The target is a DUF1810 domain-containing protein from Weissella.

Target sequence: MDEALANDIKRFILAQDEANSFQTAVDELTAGKKDSHWMWWVFPQLRALGTSERAVYYGLADVDEARAYLANDTLQERLLKVTNIVLGLTTTDIEAVFGDVDARKLQAAWTLFEAVATDKTPFATGLDRYFDGERHSATLAEI

Starting nanobody, numbered sequentially along its chain: DVQLVESGGGLVQPGGSLRLSCAASESINDDTINAWYRQGPGEQRELVAVIIGSDIKDYADSVKGRFTISRDNAKNMVYLLMSNLRPEDTAVYYCNRFGGGPWGQGTQVTVSS

The predicted pose of the binder on its target:
């Protein structure tokens, strides 16, 4: 999908800023339970992995867009912040925190960002802690 | 499988306003991304506005500050309020779901003195 808005990295900041959506994600993850609709723009995955309208709109087009996401100071800071909050949870049952579907999206997002990040450590640590070191196979197949 | 019918176009002077309407044949919900597109003379169709959920709205740079997308889920209606119109806004305007299927007939907007 070559639509200009769906290829503008600022769409993530817009979604995160609207109605305090990013702060809602911070609050819910700190409390240990995701309850709201923010997964798509807080832990994005590759566009090829989904078919829903949100999965296409907020899907990262390829590894180059994933690198651009991390090159944006605001998005990098926010991704590391929520990643570190999840890493600080006392439970290891990530499906209890995110639900089954969104836990898989978390695995996909961390796999993607591990592949493109200069500092892979927070993503690798999350994958080791919550997914037995297993990377998201569909994400690996697309990069 | 979703049909959207555009209306509200017309001839307007530069600086004027129009409100476009889009009637959907199927239910609109929070998972739906609705969009307005336009196609000017000799141009490719371009995405000008999207609405995601109840609150998230985004716009092409050429229309930011002048256009407002909205929707009424209960009425299955999507709107585009266009203000401070310019001759370069002259186009056929289409509504659709983002990445969606068949296109409607569109509604012509002509901005001319």
């Amino acid at each position: 999908m070559d639509e200009a808005l769906a290829n503008d990295i600022k769409r993530f900041i817009l979604a995160q800023d609207e109605a305090n959506s990013f702060q809602t994600a911070v609050d819910e993850l700190t409390a240990g339970k995701k309850d709201s609709h923010w997964m798509w723009w807080v832990f994005p995955q590759l566009r090829a992995l989904g078919t829903s309208e949100r999965a296409v709109y907020y899907g990262l087009a390829d590894v180059d867009e994933a690198r651009a996401y991390l090159a944006n100071d605001t998005l990098q800071e926010r991704l590391l912040k929520v990643t570190n909050i999840v890493l600080g949870l006392t439970t290891t049952d990530i499906e209890a925190v995110f639900g089954d579907v969104d836990a898989r999206k978390l695995q996909a997002a961390w796999t993607l960002f591990e592949a493109v990040a200069t500092d892979k450590t927070p993503f690798a640590t999350g994958l080791d802690r919550y997914f037995d070191g297993e990377r998201h196979s569909a994400t690996l197949a697309e990069i | 499988d979703v049909q959207l019918v555009e209306s509200g176009g017309g001839l307007v002077q530069p600086g004027g306003s129009l409100r476009l309407s889009c009637a959907a044949s199927e239910s609109i919900n929070d998972d739906t991304i609705n969009a307005w597109y336009r196609q000017g003379p000799g141009e490719q169709r371009e995405l000008v506005a999207v609405i995601i959920g109840s609150d998230i709205k985004d716009y092409a740079d050429s229309v930011k500050g002048r256009f407002t997308i909205s929707r009424d889920n209960a009425k299955n209606m999507v709107y585009l309020l266009m203000s401070n119109l310019r001759p370069e806004d002259t186009a056929v305007y289409y509504c659709n779901r983002f990445g969606g299927g068949p296109w409607g007939q569109g509604t012509q907007v002509t901005v001319s003195s």

All structures and binding outcomes here are computed, and none is measured.

## Variant 1: position 33

The first replacement is I to V at position 33, in the binder's CDR1 loop. I33 makes a backbone hydrogen bond to target E53 and rests against E53, R54 and Y57. Swapping in valine is predicted to give a stronger binder, and this variant becomes the current lead.

V33 keeps the hydrogen bond and the contacts with E53 and R54, but no longer reaches Y57. Elsewhere, binder framework residues Y37 and R45 now meet target M1, and R45 forms a backbone hydrogen bond with target D2. The smaller side chain may let the nanobody settle closer to the target's N-terminus.

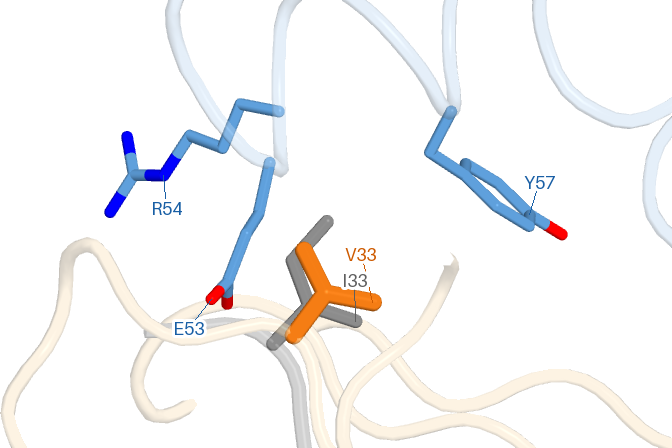
I to V at position 33, with the old side chain in gray, the new one in orange, and target E53, R54 and Y57 in blue. Only one of the repeated predictions is pictured each time, with dashes for its possible hydrogen bonds; the text follows the consensus of the predictions, so the two can differ.

## Variant 2: positions 55 and 56

Two CDR2 replacements come together, D to T at position 55 and I to V at position 56. D55 lies against the similarly charged target E18, while I56 contacts target A15, E18 and W41. With both in place, the binder is expected to bind less well, and the current lead stands.

T55 only grazes E18, and V56 loses A15 and W41. The lost hydrophobic contact may outweigh any relief of charge repulsion, although neither replacement is isolated.

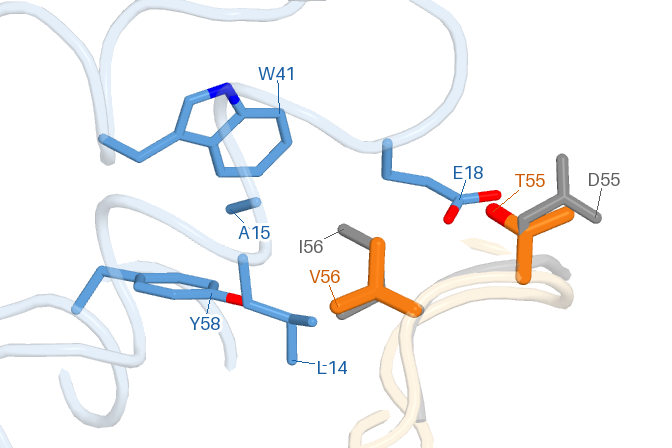
D to T at position 55 and I to V at position 56, with target A15, E18 and W41.

## Variant 3: position 31

In CDR1, D to Y at position 31 replaces a residue that forms a salt bridge with target R54 in the current lead. Predicted binding after this replacement is far weaker, so D31 stays.

The variant cannot be placed on the target with confidence. Losing the charge that complements R54 is a plausible cause, and the bulky ring may add to the cost.

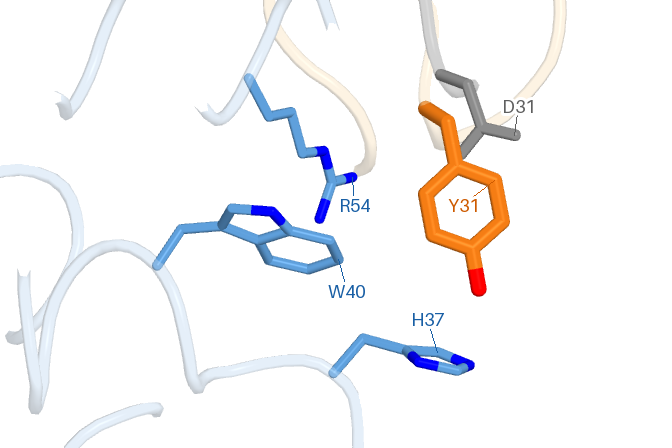
D to Y at position 31, with target H37, W40 and R54.

## Variant 4: position 58

D to E at position 58 lengthens a CDR2 side chain that sits against target L5 and L14. Computed affinity falls far below that of the current lead, which is retained.

No reliable binding geometry emerges. Because glutamate preserves the charge, the extra methylene group is the likely difficulty.

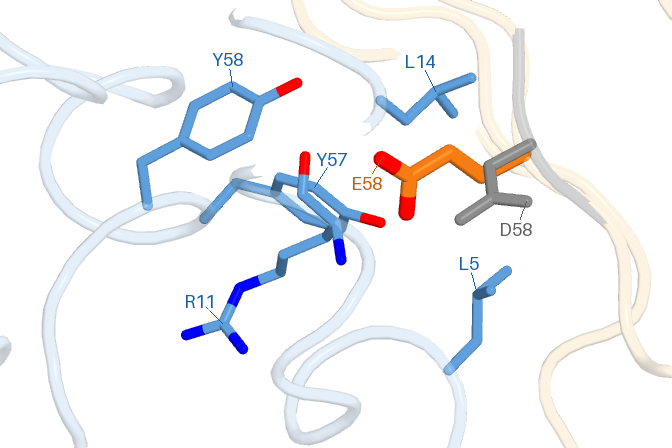
D to E at position 58, superimposed on the current lead's pose, with target L5, R11 and L14.

## Variant 5: position 56

I to Y at position 56 puts an aromatic ring where the binder touches target A15, E18 and W41. The nanobody ends up binding much worse in the prediction, and I56 is kept.

The modelled complex is too uncertain to show new contacts. Together with the valine variant, this suggests a site matched to the size and shape of isoleucine.

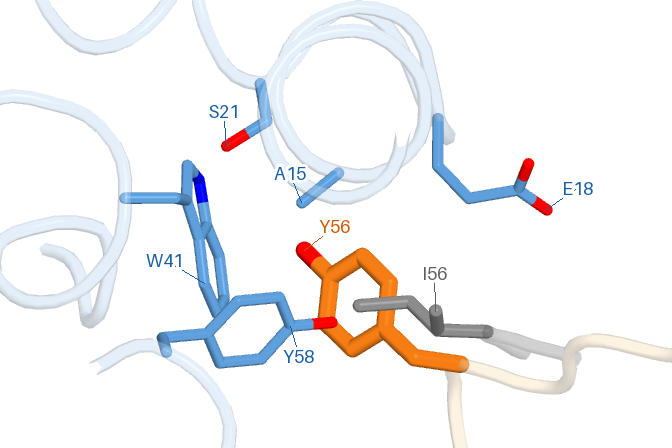
I to Y at position 56, with target A15, E18 and W41.

## Variant 6: positions 53 and 57

This variant combines G to I at position 53 with K to R at position 57, both in CDR2. Binder G53 and K57 make only marginal contact with target R54 and L14, respectively. Introducing the pair is predicted to leave a far weaker binder, so neither is carried forward.

I53 presses against target W41 and R54, and R57 has no stable contact. Binder D31 gains contact with target S52 and a backbone hydrogen bond with R54, but binder D58 loses target L5 and binder F98 loses target V56. Added bulk may tilt the binder away from these hydrophobic residues, though the two replacements cannot be separated.

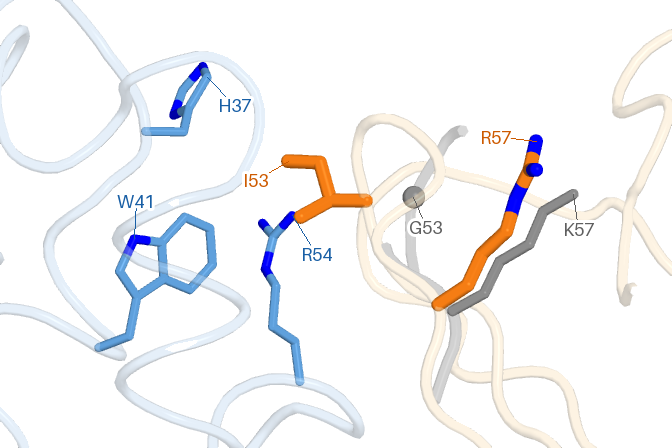
G to I at position 53 and K to R at position 57, with target H37, W41 and R54.

## Variant 7: positions 31 and 97

D to G at position 31 accompanies R to Y at position 97, in CDR3. D31 forms a salt bridge with target R54, and R97 lies along target E53 and forms another. With these replacements, the binder is expected to bind worse, leaving the current lead unchanged.

G31 merely brushes E53 and R54, while Y97 touches E53 without pairing charges. The framework contacts with target M1 and D2 also disappear. The lost salt bridges probably contribute, in unknown proportions.

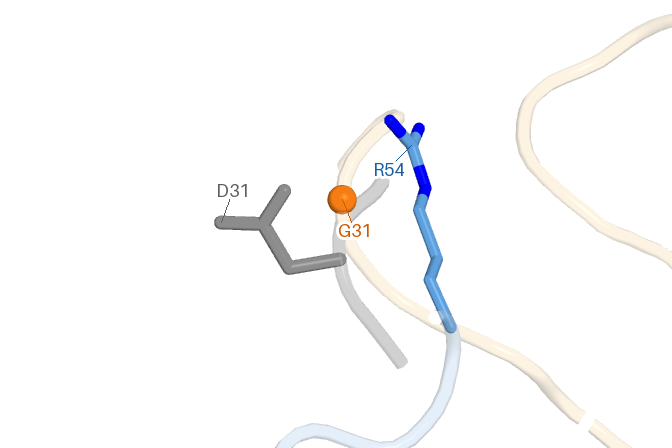
D to G at position 31, with target R54.

## Variant 8: position 99

G to R at position 99 adds a long, positive side chain at a CDR3 site with no consistent target contact. Modelled binding after the replacement is stronger, and the current lead now carries V33 and R99.

R99 forms a salt bridge with target E3, although it also approaches the positive target R47. Binder Q44 gains a hydrogen bond to the backbone of target M1, while binder D30 loses its backbone hydrogen bond to target R54. A firmer hold on the N-terminal segment appears to outweigh these costs.

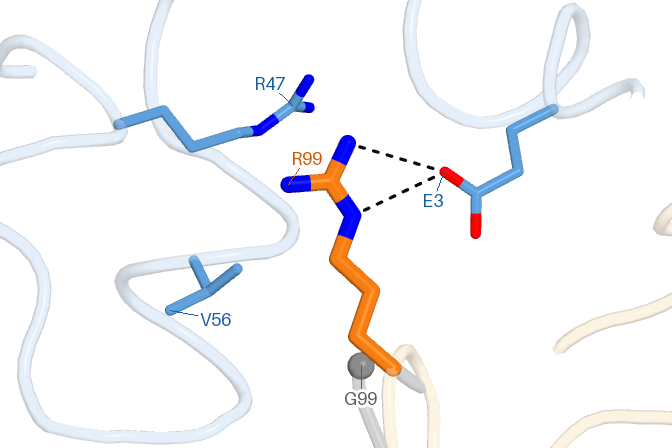
G to R at position 99, with target E3, R47 and V56.

## Variant 9: position 58

D to N at position 58 neutralizes the binder residue beside target L5 and L14. Predicted affinity is greatly diminished relative to the current lead, and the replacement is dropped.

The binder's placement becomes uncertain. Asparagine is nearly the size of aspartate, so the carboxylate itself seems to matter, which contacts with two leucines do not explain.

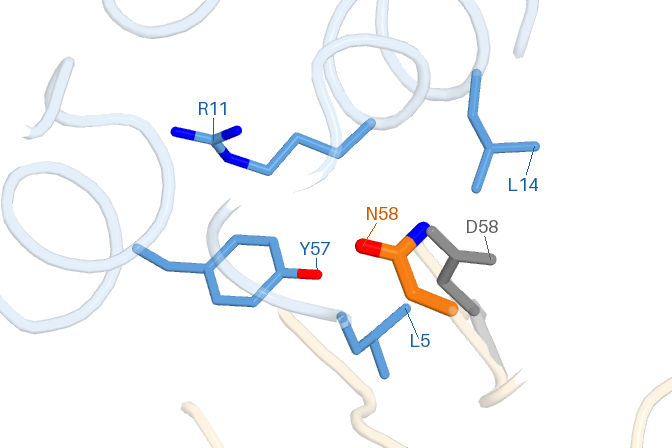
D to N at position 58, superimposed on the current lead's pose, with target L5, R11 and L14.

## Variant 10: position 58

D to I at position 58 offers a hydrophobic partner to the aspartate's neighbours, target L5 and L14. The binder ends up with far poorer computed binding, so D58 remains.

The nanobody shifts on the target, and I58 contacts L14, A15 and E18 but not L5. Binder Y37, Q44 and R45 lose their interactions with target M1. Aspartate may help set the overall orientation, a role that local hydrophobic matching does not replace.

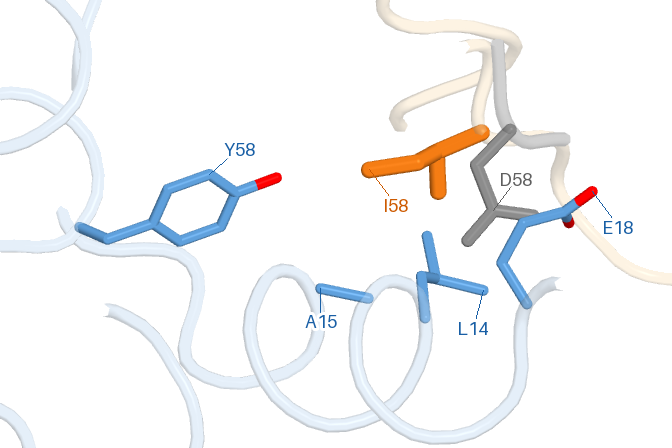
D to I at position 58, with the earlier binder superimposed on the variant's pose beside target L14, A15 and E18.

## Variant 11: position 50

V to F at position 50 enlarges a CDR2 residue that nestles against target L5 and Y57. Swapping in phenylalanine is predicted to weaken binding greatly, and V50 is retained.

No dependable complex is obtained. The ring probably needs more room than this hydrophobic site provides.

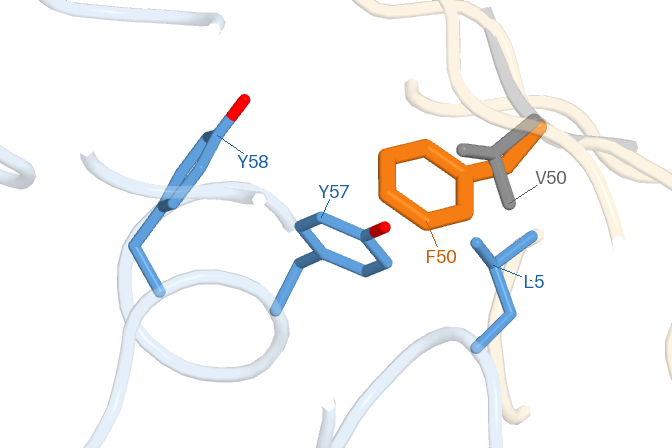
V to F at position 50, superimposed on the current lead's pose, with target L5, Y57 and Y58.

## Variant 12: position 98

F to K at position 98 replaces the CDR3 ring that contacts target E3, A6, V56 and Y57. With lysine in place, the binder is expected to bind far worse, and the current lead stands.

The variant has no well-defined position on the target. Although lysine could in principle pair with E3, it likely sacrifices aromatic packing and brings a charge into a largely nonpolar patch.

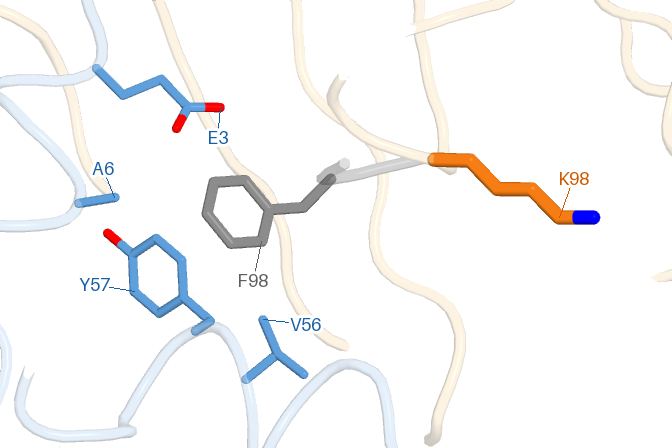
F to K at position 98, superimposed on the current lead's pose, with target E3, A6, V56 and Y57.

## Variant 13: positions 58 and 99

Here D to E at position 58 is joined by R to S at position 99. D58 touches target L5 and L14, and R99 pairs with target E3 near target R47. Predicted binding after both replacements is much weaker, and neither is adopted.

New contacts cannot be assigned reliably. Glutamate alone is very costly in variant 4 and could account for this result, so the effect of serine remains unknown.

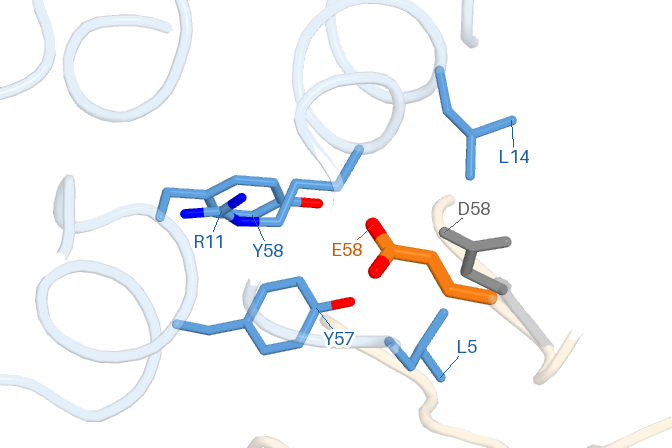
D to E at position 58, superimposed on the current lead's pose, with target L5, R11 and L14.

## Variant 14: positions 32 and 59

T to N at position 32, in CDR1, is paired with Y to S at position 59, in CDR2. T32 only skims target E53, as Y59 does target L5. Computed affinity improves, and the variant becomes the current lead, adding N32 and S59 to V33 and R99.

Both new residues keep the same faint contacts, while binder D30 regains its backbone hydrogen bond to target R54. An indirect adjustment of the loops is plausible, but neither replacement can be credited alone.

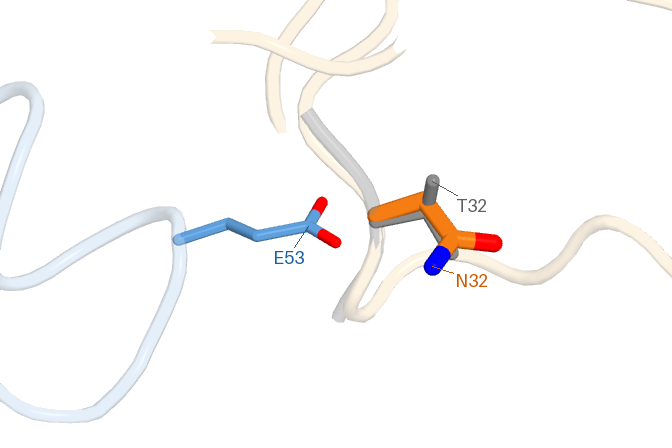
T to N at position 32, with target E53.

## Variant 15: position 33

V to K at position 33 alters the residue that lies against target E53 and R54 and makes a backbone hydrogen bond to E53. The binder ends up far weaker in the prediction, and V33 stays.

No trustworthy arrangement of the complex results. Lysine may be too long for a site where valine outperforms isoleucine, and R54 may repel its charge.

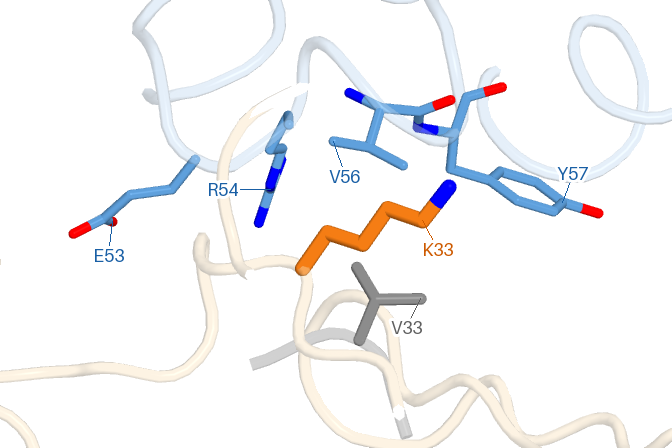
V to K at position 33, with target E53, R54, V56 and Y57.

## The resulting design and the target's preferences

The best design overall is variant 14, which carries V33, N32, S59 and R99. It is predicted to bind far better than the starting nanobody, through a confidently modelled interface.

Final sequence: DVQLVESGGGLVQPGGSLRLSCAASESINDDNVNAWYRQGPGEQRELVAVIIGSDIKDSADSVKGRFTISRDNAKNMVYLLMSNLRPEDTAVYYCNRFRGGPWGQGTQVTVSS

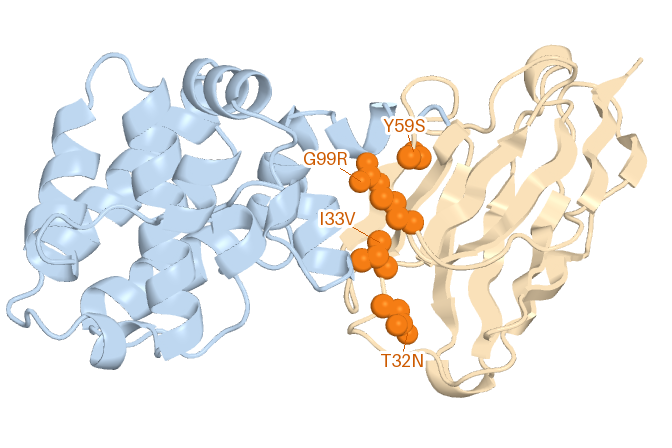
The whole final complex, with the target in pale blue, the binder in pale orange and side chains that differ from the start as orange spheres.

The predictions favor a closely fitted hydrophobic centre. On the binder, this means an aromatic F98 against target A6, V56 and Y57, a compact V50 against L5 and Y57, and a branched I56 against A15 and W41. Binder I52 also contacts target R54, Y57 and Y58, but its alternatives are untested. Position 58 favors aspartate over longer, neutral or hydrophobic substitutes.

Around this centre, the favored binder has a small nonpolar residue at position 33 and arginines at 97 and 99 facing target E53 and E3. It also keeps the CDR1 backbone hydrogen bonds to target E53 and R54, and the framework contacts with target M1 and D2. Aspartate remains the safest choice at position 31, although its salt bridge is not among the final design's contacts.

The predictions argue against aromatic bulk at binder positions 31, 50 and 56, lysine at 33 or 98, and new local contacts that come at the expense of the hold on the target's N-terminal segment.